# Fitting a minibinder to a LysR substrate-binding domain-containing protein

A tyrosine, with a ring to pack against and a hydroxyl for hydrogen bonding, sat on one helix of the target, a bacterial LysR substrate-binding domain-containing protein. Its prospective partner was a helical minibinder of 71 residues.

Target sequence: MDARTLTGLDRPTASLPGADLVERGLKDLAGGVESEASLLVSIGAPRLRRLGIEVPSPIADPELRLYRSLARSDADSAHSRFNALVRRLVSFERAASCAS

Starting binder: MSEIEELIEEYKKALEEGAGKSAFKKILKKLVEFEQREGLTSPKEKGSYDIVGTKIERLQDEEEEKKEAAQ

All structures and binding outcomes were computed, with nothing measured in the lab. Each trial changed the best binder so far, called the parent, and was judged against it.

## Trial 1: S42A, R58Q and D61V

The binder's Ser42 lay in a loop, and its Arg58 and Asp61 in helix 3. The starting design had no reliable placement on the target, so their partners were unknown. With these changes, recognition was predicted to deteriorate. The variant's placement was also uncertain, leaving no contacts to explain why.

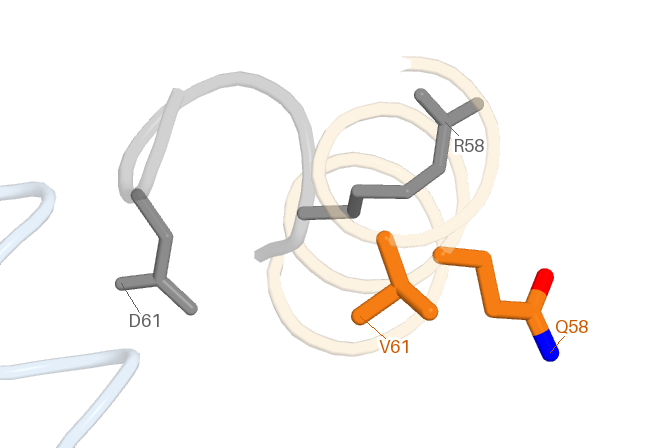
R58Q and D61V, with the old binder overlaid on the new pose, old side chains gray and new ones orange; target residues, blue in close-ups, are too distant to appear. Dashes in these pictures mark polar contacts in a single prediction; the discussion ignores those that don't recur across predictions.

## Trial 2: E5A, R58M and E65R

The binder's Glu5 in helix 1 and Arg58 and Glu65 in helix 3 likewise had no assignable partners. The computed outcome for binding was a decline. Again no dependable interface offered a reason, and the starting design remained the parent.

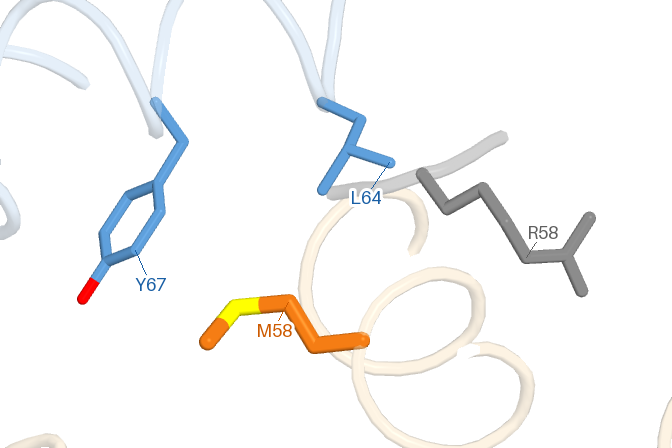
R58M near target Leu64 and Tyr67, with the old binder overlaid on the new pose.

## Trial 3: K12E, T41D and E57T

These changes replaced binder Lys12 in helix 1, Thr41 in a loop and Glu57 in helix 3, none with known contacts. Predicted binding strength was higher than for the parent, and all three were carried forward.

Helix 3 now lay along the target. Binder Thr57 grazed target Arg47, while the new Glu12 and Asp41 made no lasting contact. Redistributing charge may have favored this placement, but no single change could be credited.

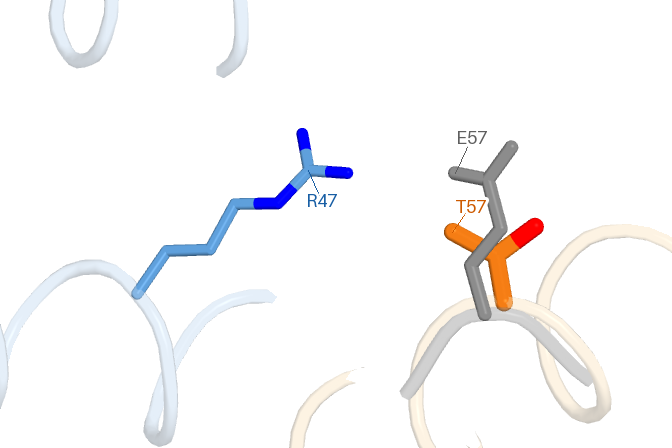
E57T beside target Arg47.

## Trial 4: Q36K and Q60E

Neither of the binder's glutamines, Gln36 in helix 2 or Gln60 in helix 3, touched the target consistently. With both made charged, recognition was expected to deteriorate sharply. The variant could not be placed reliably, a result that direct contacts did not explain.

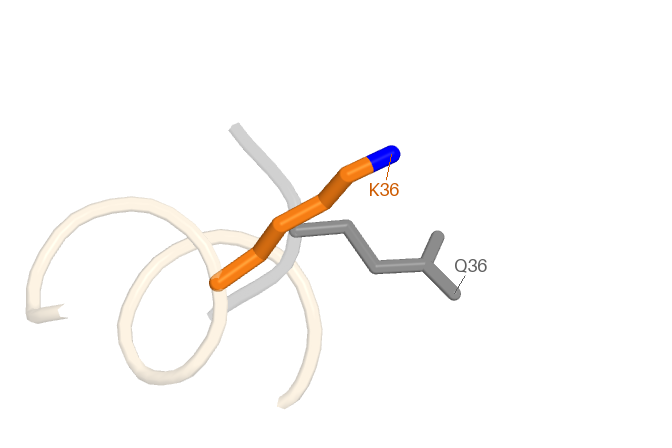
Q36K overlaid on the parent's pose, with no target residue close enough to draw.

## Trial 5: Q60E and K66R

Binder Gln60 and Lys66, both in helix 3, had no regular target partners. The predicted result was a decline in binding. Their replacements found none either, but binder Asp50 lost its packing against target Tyr67 and His79. Q60E, shared with the previous trial, may have acted indirectly, though it was not tested alone.

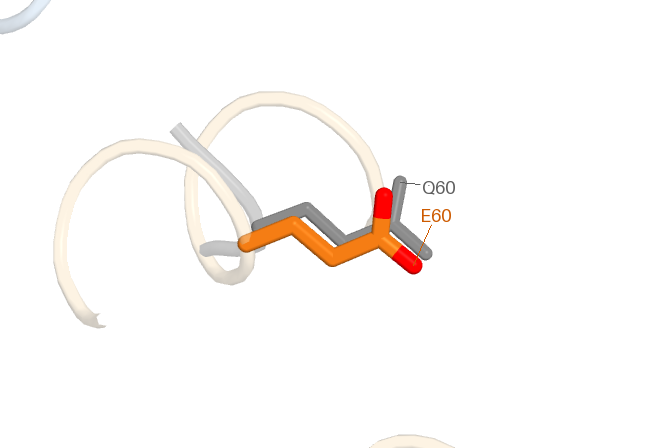
Q60E, with no target residue close enough to draw.

## Trial 6: G47I and T54I

In helix 3, the backbone of binder Gly47 hydrogen-bonded to target Tyr67, and binder Thr54 rested against target Glu63 and Phe82. Modelled binding for the double isoleucine variant seemed far weaker than for the parent. No trustworthy pose remained. The added bulk may have kept the helix from approaching closely.

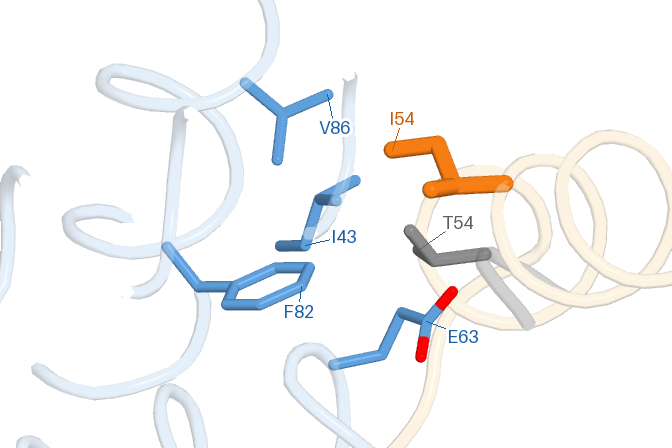
T54I among target Ile43, Glu63, Phe82 and Val86.

## Trial 7: D50A, T54L and K55A

Binder Asp50 packed against target Tyr67, His79 and Phe82 and hydrogen-bonded to His79 and Asn83. Further along helix 3, Thr54 touched target Glu63 and Phe82, while binder Lys55 touched target Glu63 and formed a salt bridge with target Asp61.

Once these were replaced, recognition was predicted to worsen greatly, and the placement became uncertain. Alanine and leucine side chains cannot form hydrogen bonds or salt bridges, so lost polar interactions were a plausible cause.

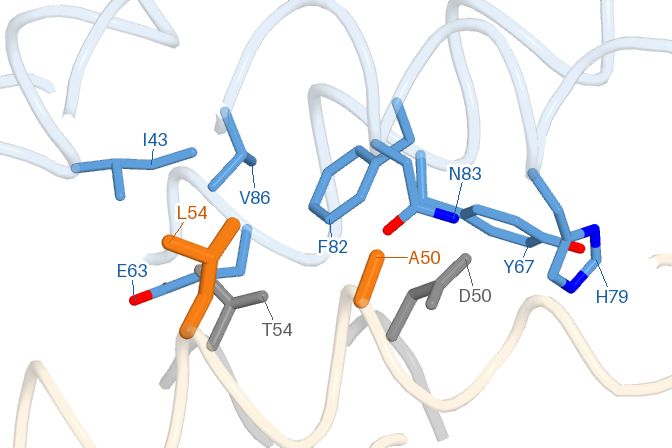
D50A and T54L with target Ile43, Glu63, Tyr67, His79, Phe82 and Asn83.

## Trial 8: I51W and D61L

In helix 3, binder Ile51 nestled against target Glu63, Leu64 and Tyr67. The binder's Asp61 lay against target Pro46 and Arg47, pairing with the arginine's charge. The computed outcome was a steep decline in binding, with no clear pose. Tryptophan may have been too large, and leucine could not preserve the salt bridge.

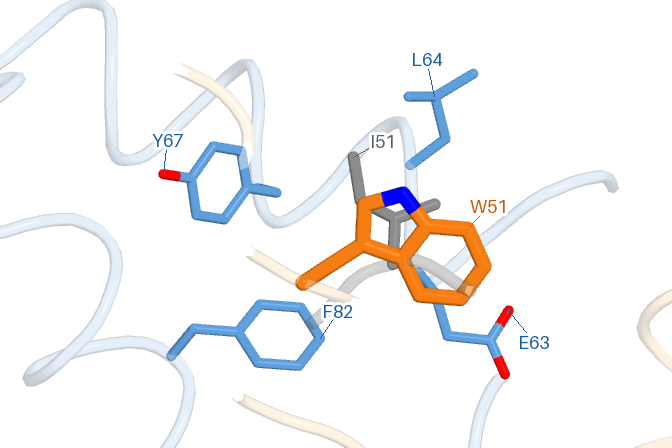
I51W among target Glu63, Leu64, Tyr67 and Phe82.

## Trial 9: P43N, G47N and K55A

Early in helix 3, binder Pro43 brushed target Tyr67, to which binder Gly47 was hydrogen-bonded. Binder Lys55 met target Asp61 and Glu63. Predicted affinity fell far below the parent's, and the interface was no longer well defined. Crowding near the tyrosine or loss of the lysine's charge could have contributed.

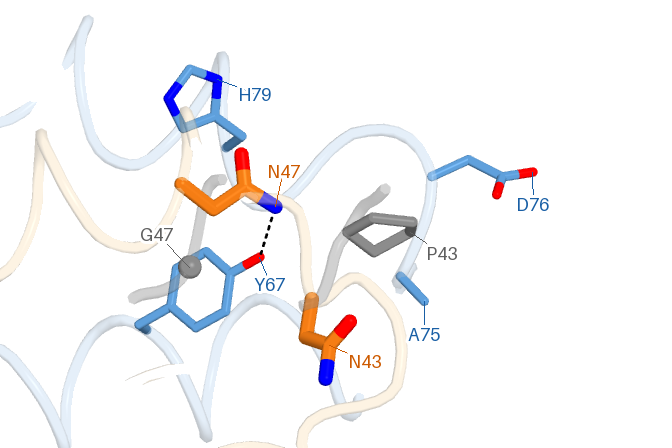
G47N and P43N near target Tyr67, Ala75, Asp76 and His79.

## Trial 10: G47K and E65W

Toward opposite ends of helix 3, binder Gly47 bonded to target Tyr67 and binder Glu65 formed a salt bridge with target Arg49. With lysine and tryptophan installed, recognition was expected to suffer badly. The binder found no convincing position, perhaps because one end gained bulk while the other lost a charge pair.

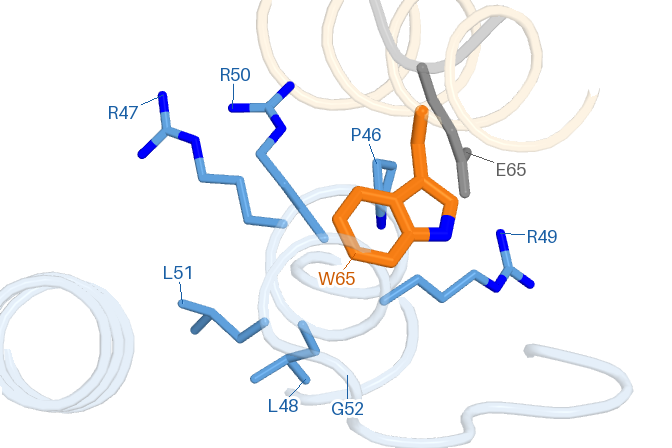
E65W overlaid on the parent's pose, beside target residues Pro46 through Gly52.

## Trial 11: K46F and G47T

Binder Lys46 leaned on target His79, next to the bond between binder Gly47 and target Tyr67. The modelled effect on binding was a decline.

The pose shifted, both new residues only skimmed target His79, and the backbone bond from binder position 47 disappeared. Binder Asp50 also stopped packing against target Tyr67. This suggested that threonine, which branches close to the backbone, fitted poorly in glycine's place, although phenylalanine may have shared the blame.

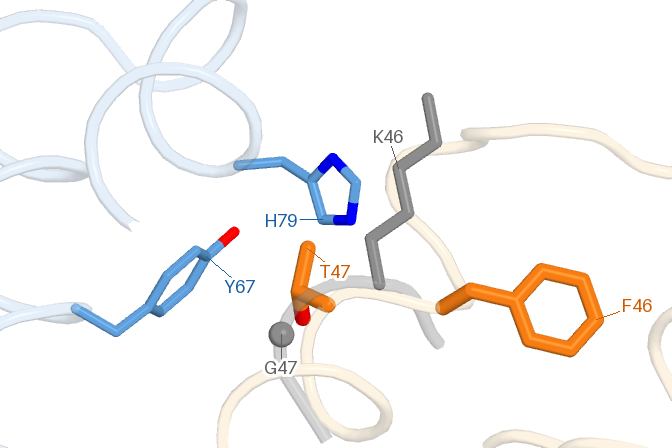
K46F and G47T with target Tyr67 and His79.

## Trial 12: R58T and E65I

Binder Arg58 stretched across target Ile43, Pro46 and Pro62 and formed a salt bridge with target Glu63. Binder Glu65 paired with target Arg49. Computed binding strength was much lower than for the parent, and no reliable pose emerged. The short, uncharged replacements probably could supply neither the reach nor the charge pairing.

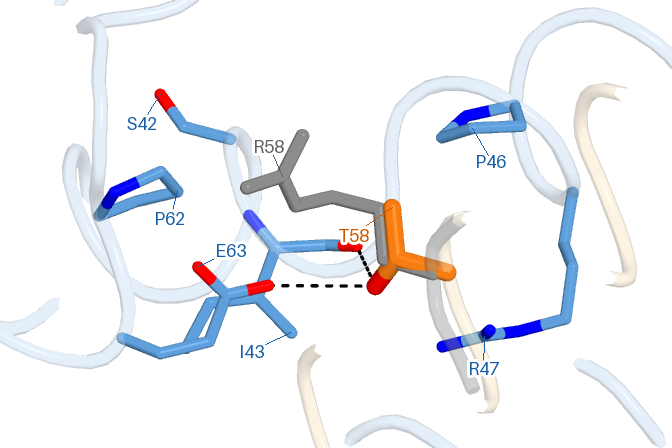
R58T among target Ser42, Ile43, Pro46, Arg47, Pro62 and Glu63.

## Trial 13: G47L, T54R and R58V

Along one face of helix 3, binder Gly47 met target Tyr67, binder Thr54 met target Glu63 and Phe82, and binder Arg58 paired with that same glutamate. With all three changed, predicted recognition deteriorated severely, and the placement was unresolved. An arginine one turn earlier apparently could not make up for the one removed, at least alongside G47L.

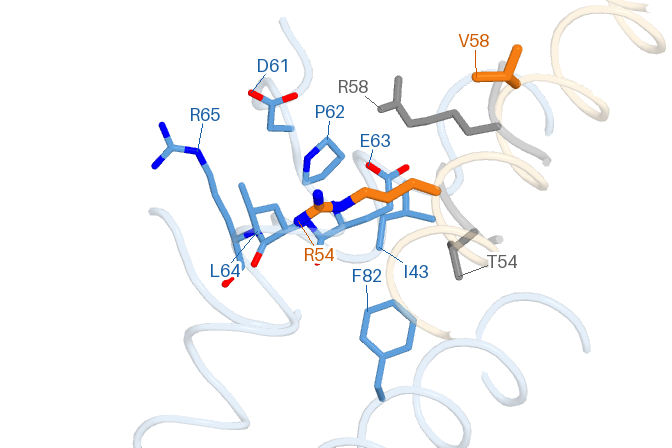
R58V and T54R overlaid on the parent's pose, near target Ile43, Pro62, Glu63 and Phe82.

## Trial 14: I51L, D61N and E68Q

Binder Ile51 packed against target Glu63, Leu64 and Tyr67, while binder Asp61 and Glu68, late in helix 3, paired with target Arg47 and Arg50 respectively. The predicted outcome was a large decline in binding, without a dependable pose. Amides keep roughly the shape of the acids but lack their charge, so lost attraction was a likely reason. Leucine's different branching may also have mattered.

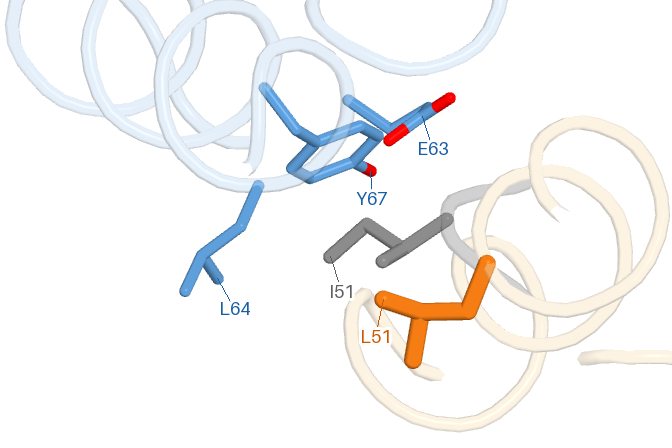
I51L overlaid on the parent's pose, with target Glu63, Leu64 and Tyr67.

## Trial 15: G47L, K55I and E68Q

Binder Gly47 bonded to target Tyr67, and binder Lys55 and Glu68 formed salt bridges with target Asp61 and Arg50 respectively. Modelled affinity seemed far lower than the parent's, and the variant's position was doubtful. Bulk at the glycine and the missing charges were both possible causes.

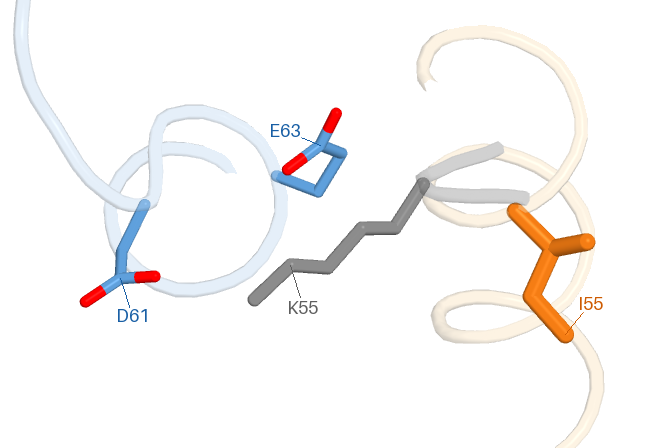
K55I overlaid on the parent's pose, beside target Asp61 and Glu63.

## Trial 16: P43A, D61S and E65D

Binder Pro43 lightly touched target Tyr67, while binder Asp61 and Glu65 paired with target Arg47 and Arg49 respectively. With smaller residues here, recognition was predicted to weaken.

Binder Ala43 brushed target Tyr67 and Ala75. Binder Ser61 still touched target Pro46 and made a backbone hydrogen bond with target Arg50, which also became the salt-bridge partner of binder Asp65. These contacts apparently did not repay the loss of the original charge pairs.

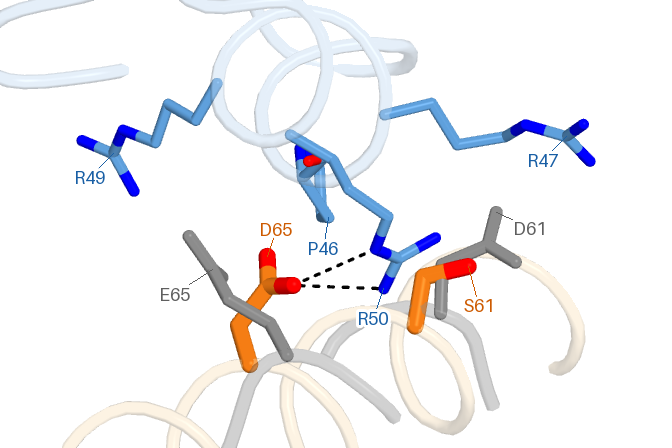
D61S and E65D with target Pro46, Arg47, Arg49 and Arg50.

## Trial 17: Q36K and S48L

Binder Gln36 in helix 2 and Ser48 in helix 3 had no persistent contact with the target. The computed outcome for binding was a large improvement, and this variant became the parent.

Neither new side chain engaged the target steadily. However, in helix 1, binder Glu12 gained a salt bridge with target Arg68 and binder Leu15 packed against target Asp61. Binder Pro43 gained a backbone hydrogen bond to target Tyr67, while binder Lys55 lost its salt bridge with target Asp61.

Leucine favors helices more than serine does and may have adjusted the binder's internal packing. Q36K had fared poorly alongside Q60E, but neither of the present changes was isolated, so the credit belonged to the pair.

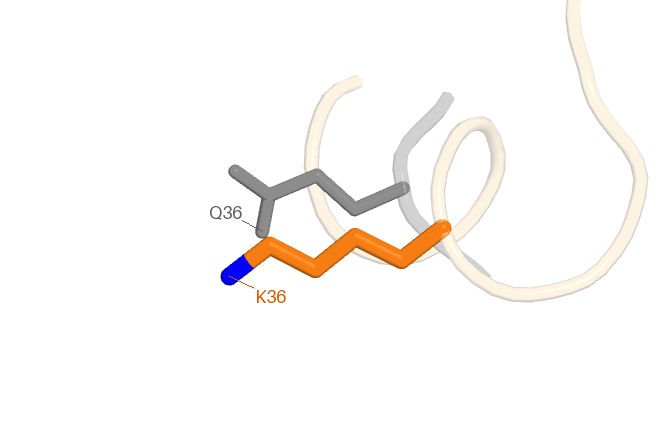
Q36K, with the old binder overlaid on the new pose and no target residue close enough to draw.

## Trial 18: K46L, D50I and K55A

Binder Lys46 and Lys55 rested on target His79 and Glu63 respectively. Binder Asp50 touched target Tyr67 and Phe82 and hydrogen-bonded to target His79 and Asn83. Predicted binding strength was far below that of the new parent.

The replacements still touched the same target residues, but binder Ile50 lacked the hydrogen bonds. The contacts of binder Glu12 and Leu15 vanished, as did the packing of binder Glu65 against target Pro46. Hydrophobic contact alone seemed a poor substitute for polar complementarity.

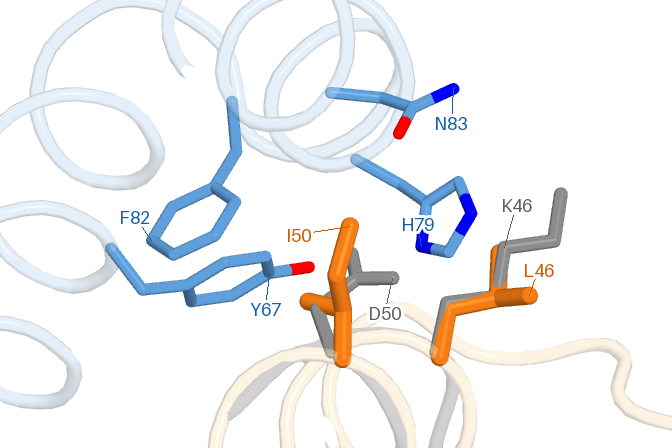
D50I and K46L with target Tyr67, His79, Phe82 and Asn83.

## Trial 19: G47P, I51V and R58D

Binder Gly47 and Ile51 both met target Tyr67, and binder Arg58 paired with target Glu63 while covering target Ile43, Pro46 and Pro62. With these changes, recognition was expected to deteriorate greatly, and no credible pose survived. Proline may have distorted the helix, valine offered less packing surface, and aspartate probably repelled the target's glutamate.

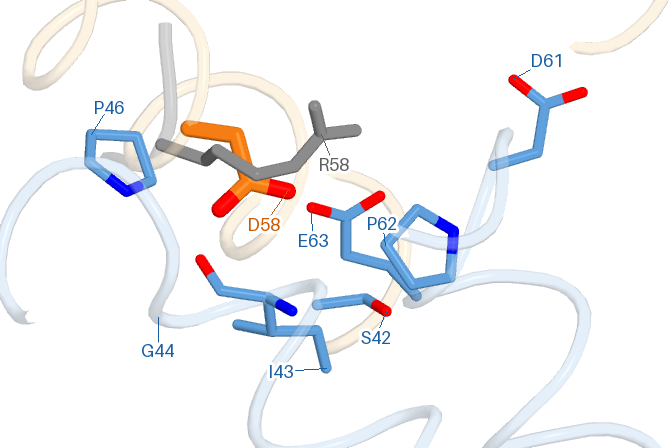
R58D overlaid on the parent's pose, near target Ile43, Pro46, Asp61, Pro62 and Glu63.

## The resulting design

The best design came from trial 17 and carried K12E, Q36K, T41D, S48L and E57T. Its predicted binding was far better than the starting design's, with a confidently modelled interface.

Final binder: MSEIEELIEEYEKALEEGAGKSAFKKILKKLVEFEKREGLDSPKEKGLYDIVGTKITRLQDEEEEKKEAAQ

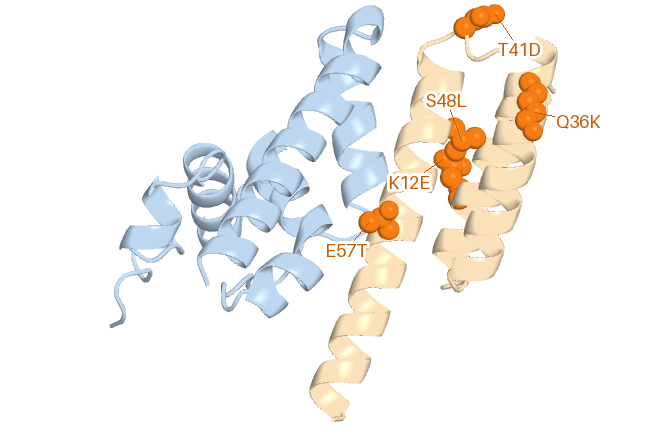
The final complex, with the target pale blue, the binder pale orange and side chains that differ from the start as orange spheres.

## What this target wanted from a binder

The predictions favored an interface carried by helix 3, though grouped changes made each position's preference an inference. Near target Tyr67, they favored a binder with glycine at 47 for close approach, isoleucine at 51 for packing, and aspartate at 50 to hydrogen-bond with target His79 and Asn83. Binder Pro43 and Lys46 flanked this patch.

Mid-helix, they favored the binder's compact Thr54 against target Phe82, its Lys55 against target Glu63, and its long, positive Arg58 pairing with that glutamate. Further along, binder Asp61, Glu65 and Glu68 supplied negative charges for target Arg47, Arg49 and Arg50. Binder Glu12 and Leu15 added support from helix 1.

The predictions disfavored variants that enlarged binder positions 47 or 54, reshaped 51, or traded the charged contact residues for neutral ones, as well as those containing Q60E. Once a pose existed, the only predicted gain came from leaving the contact face intact and changing residues outside it.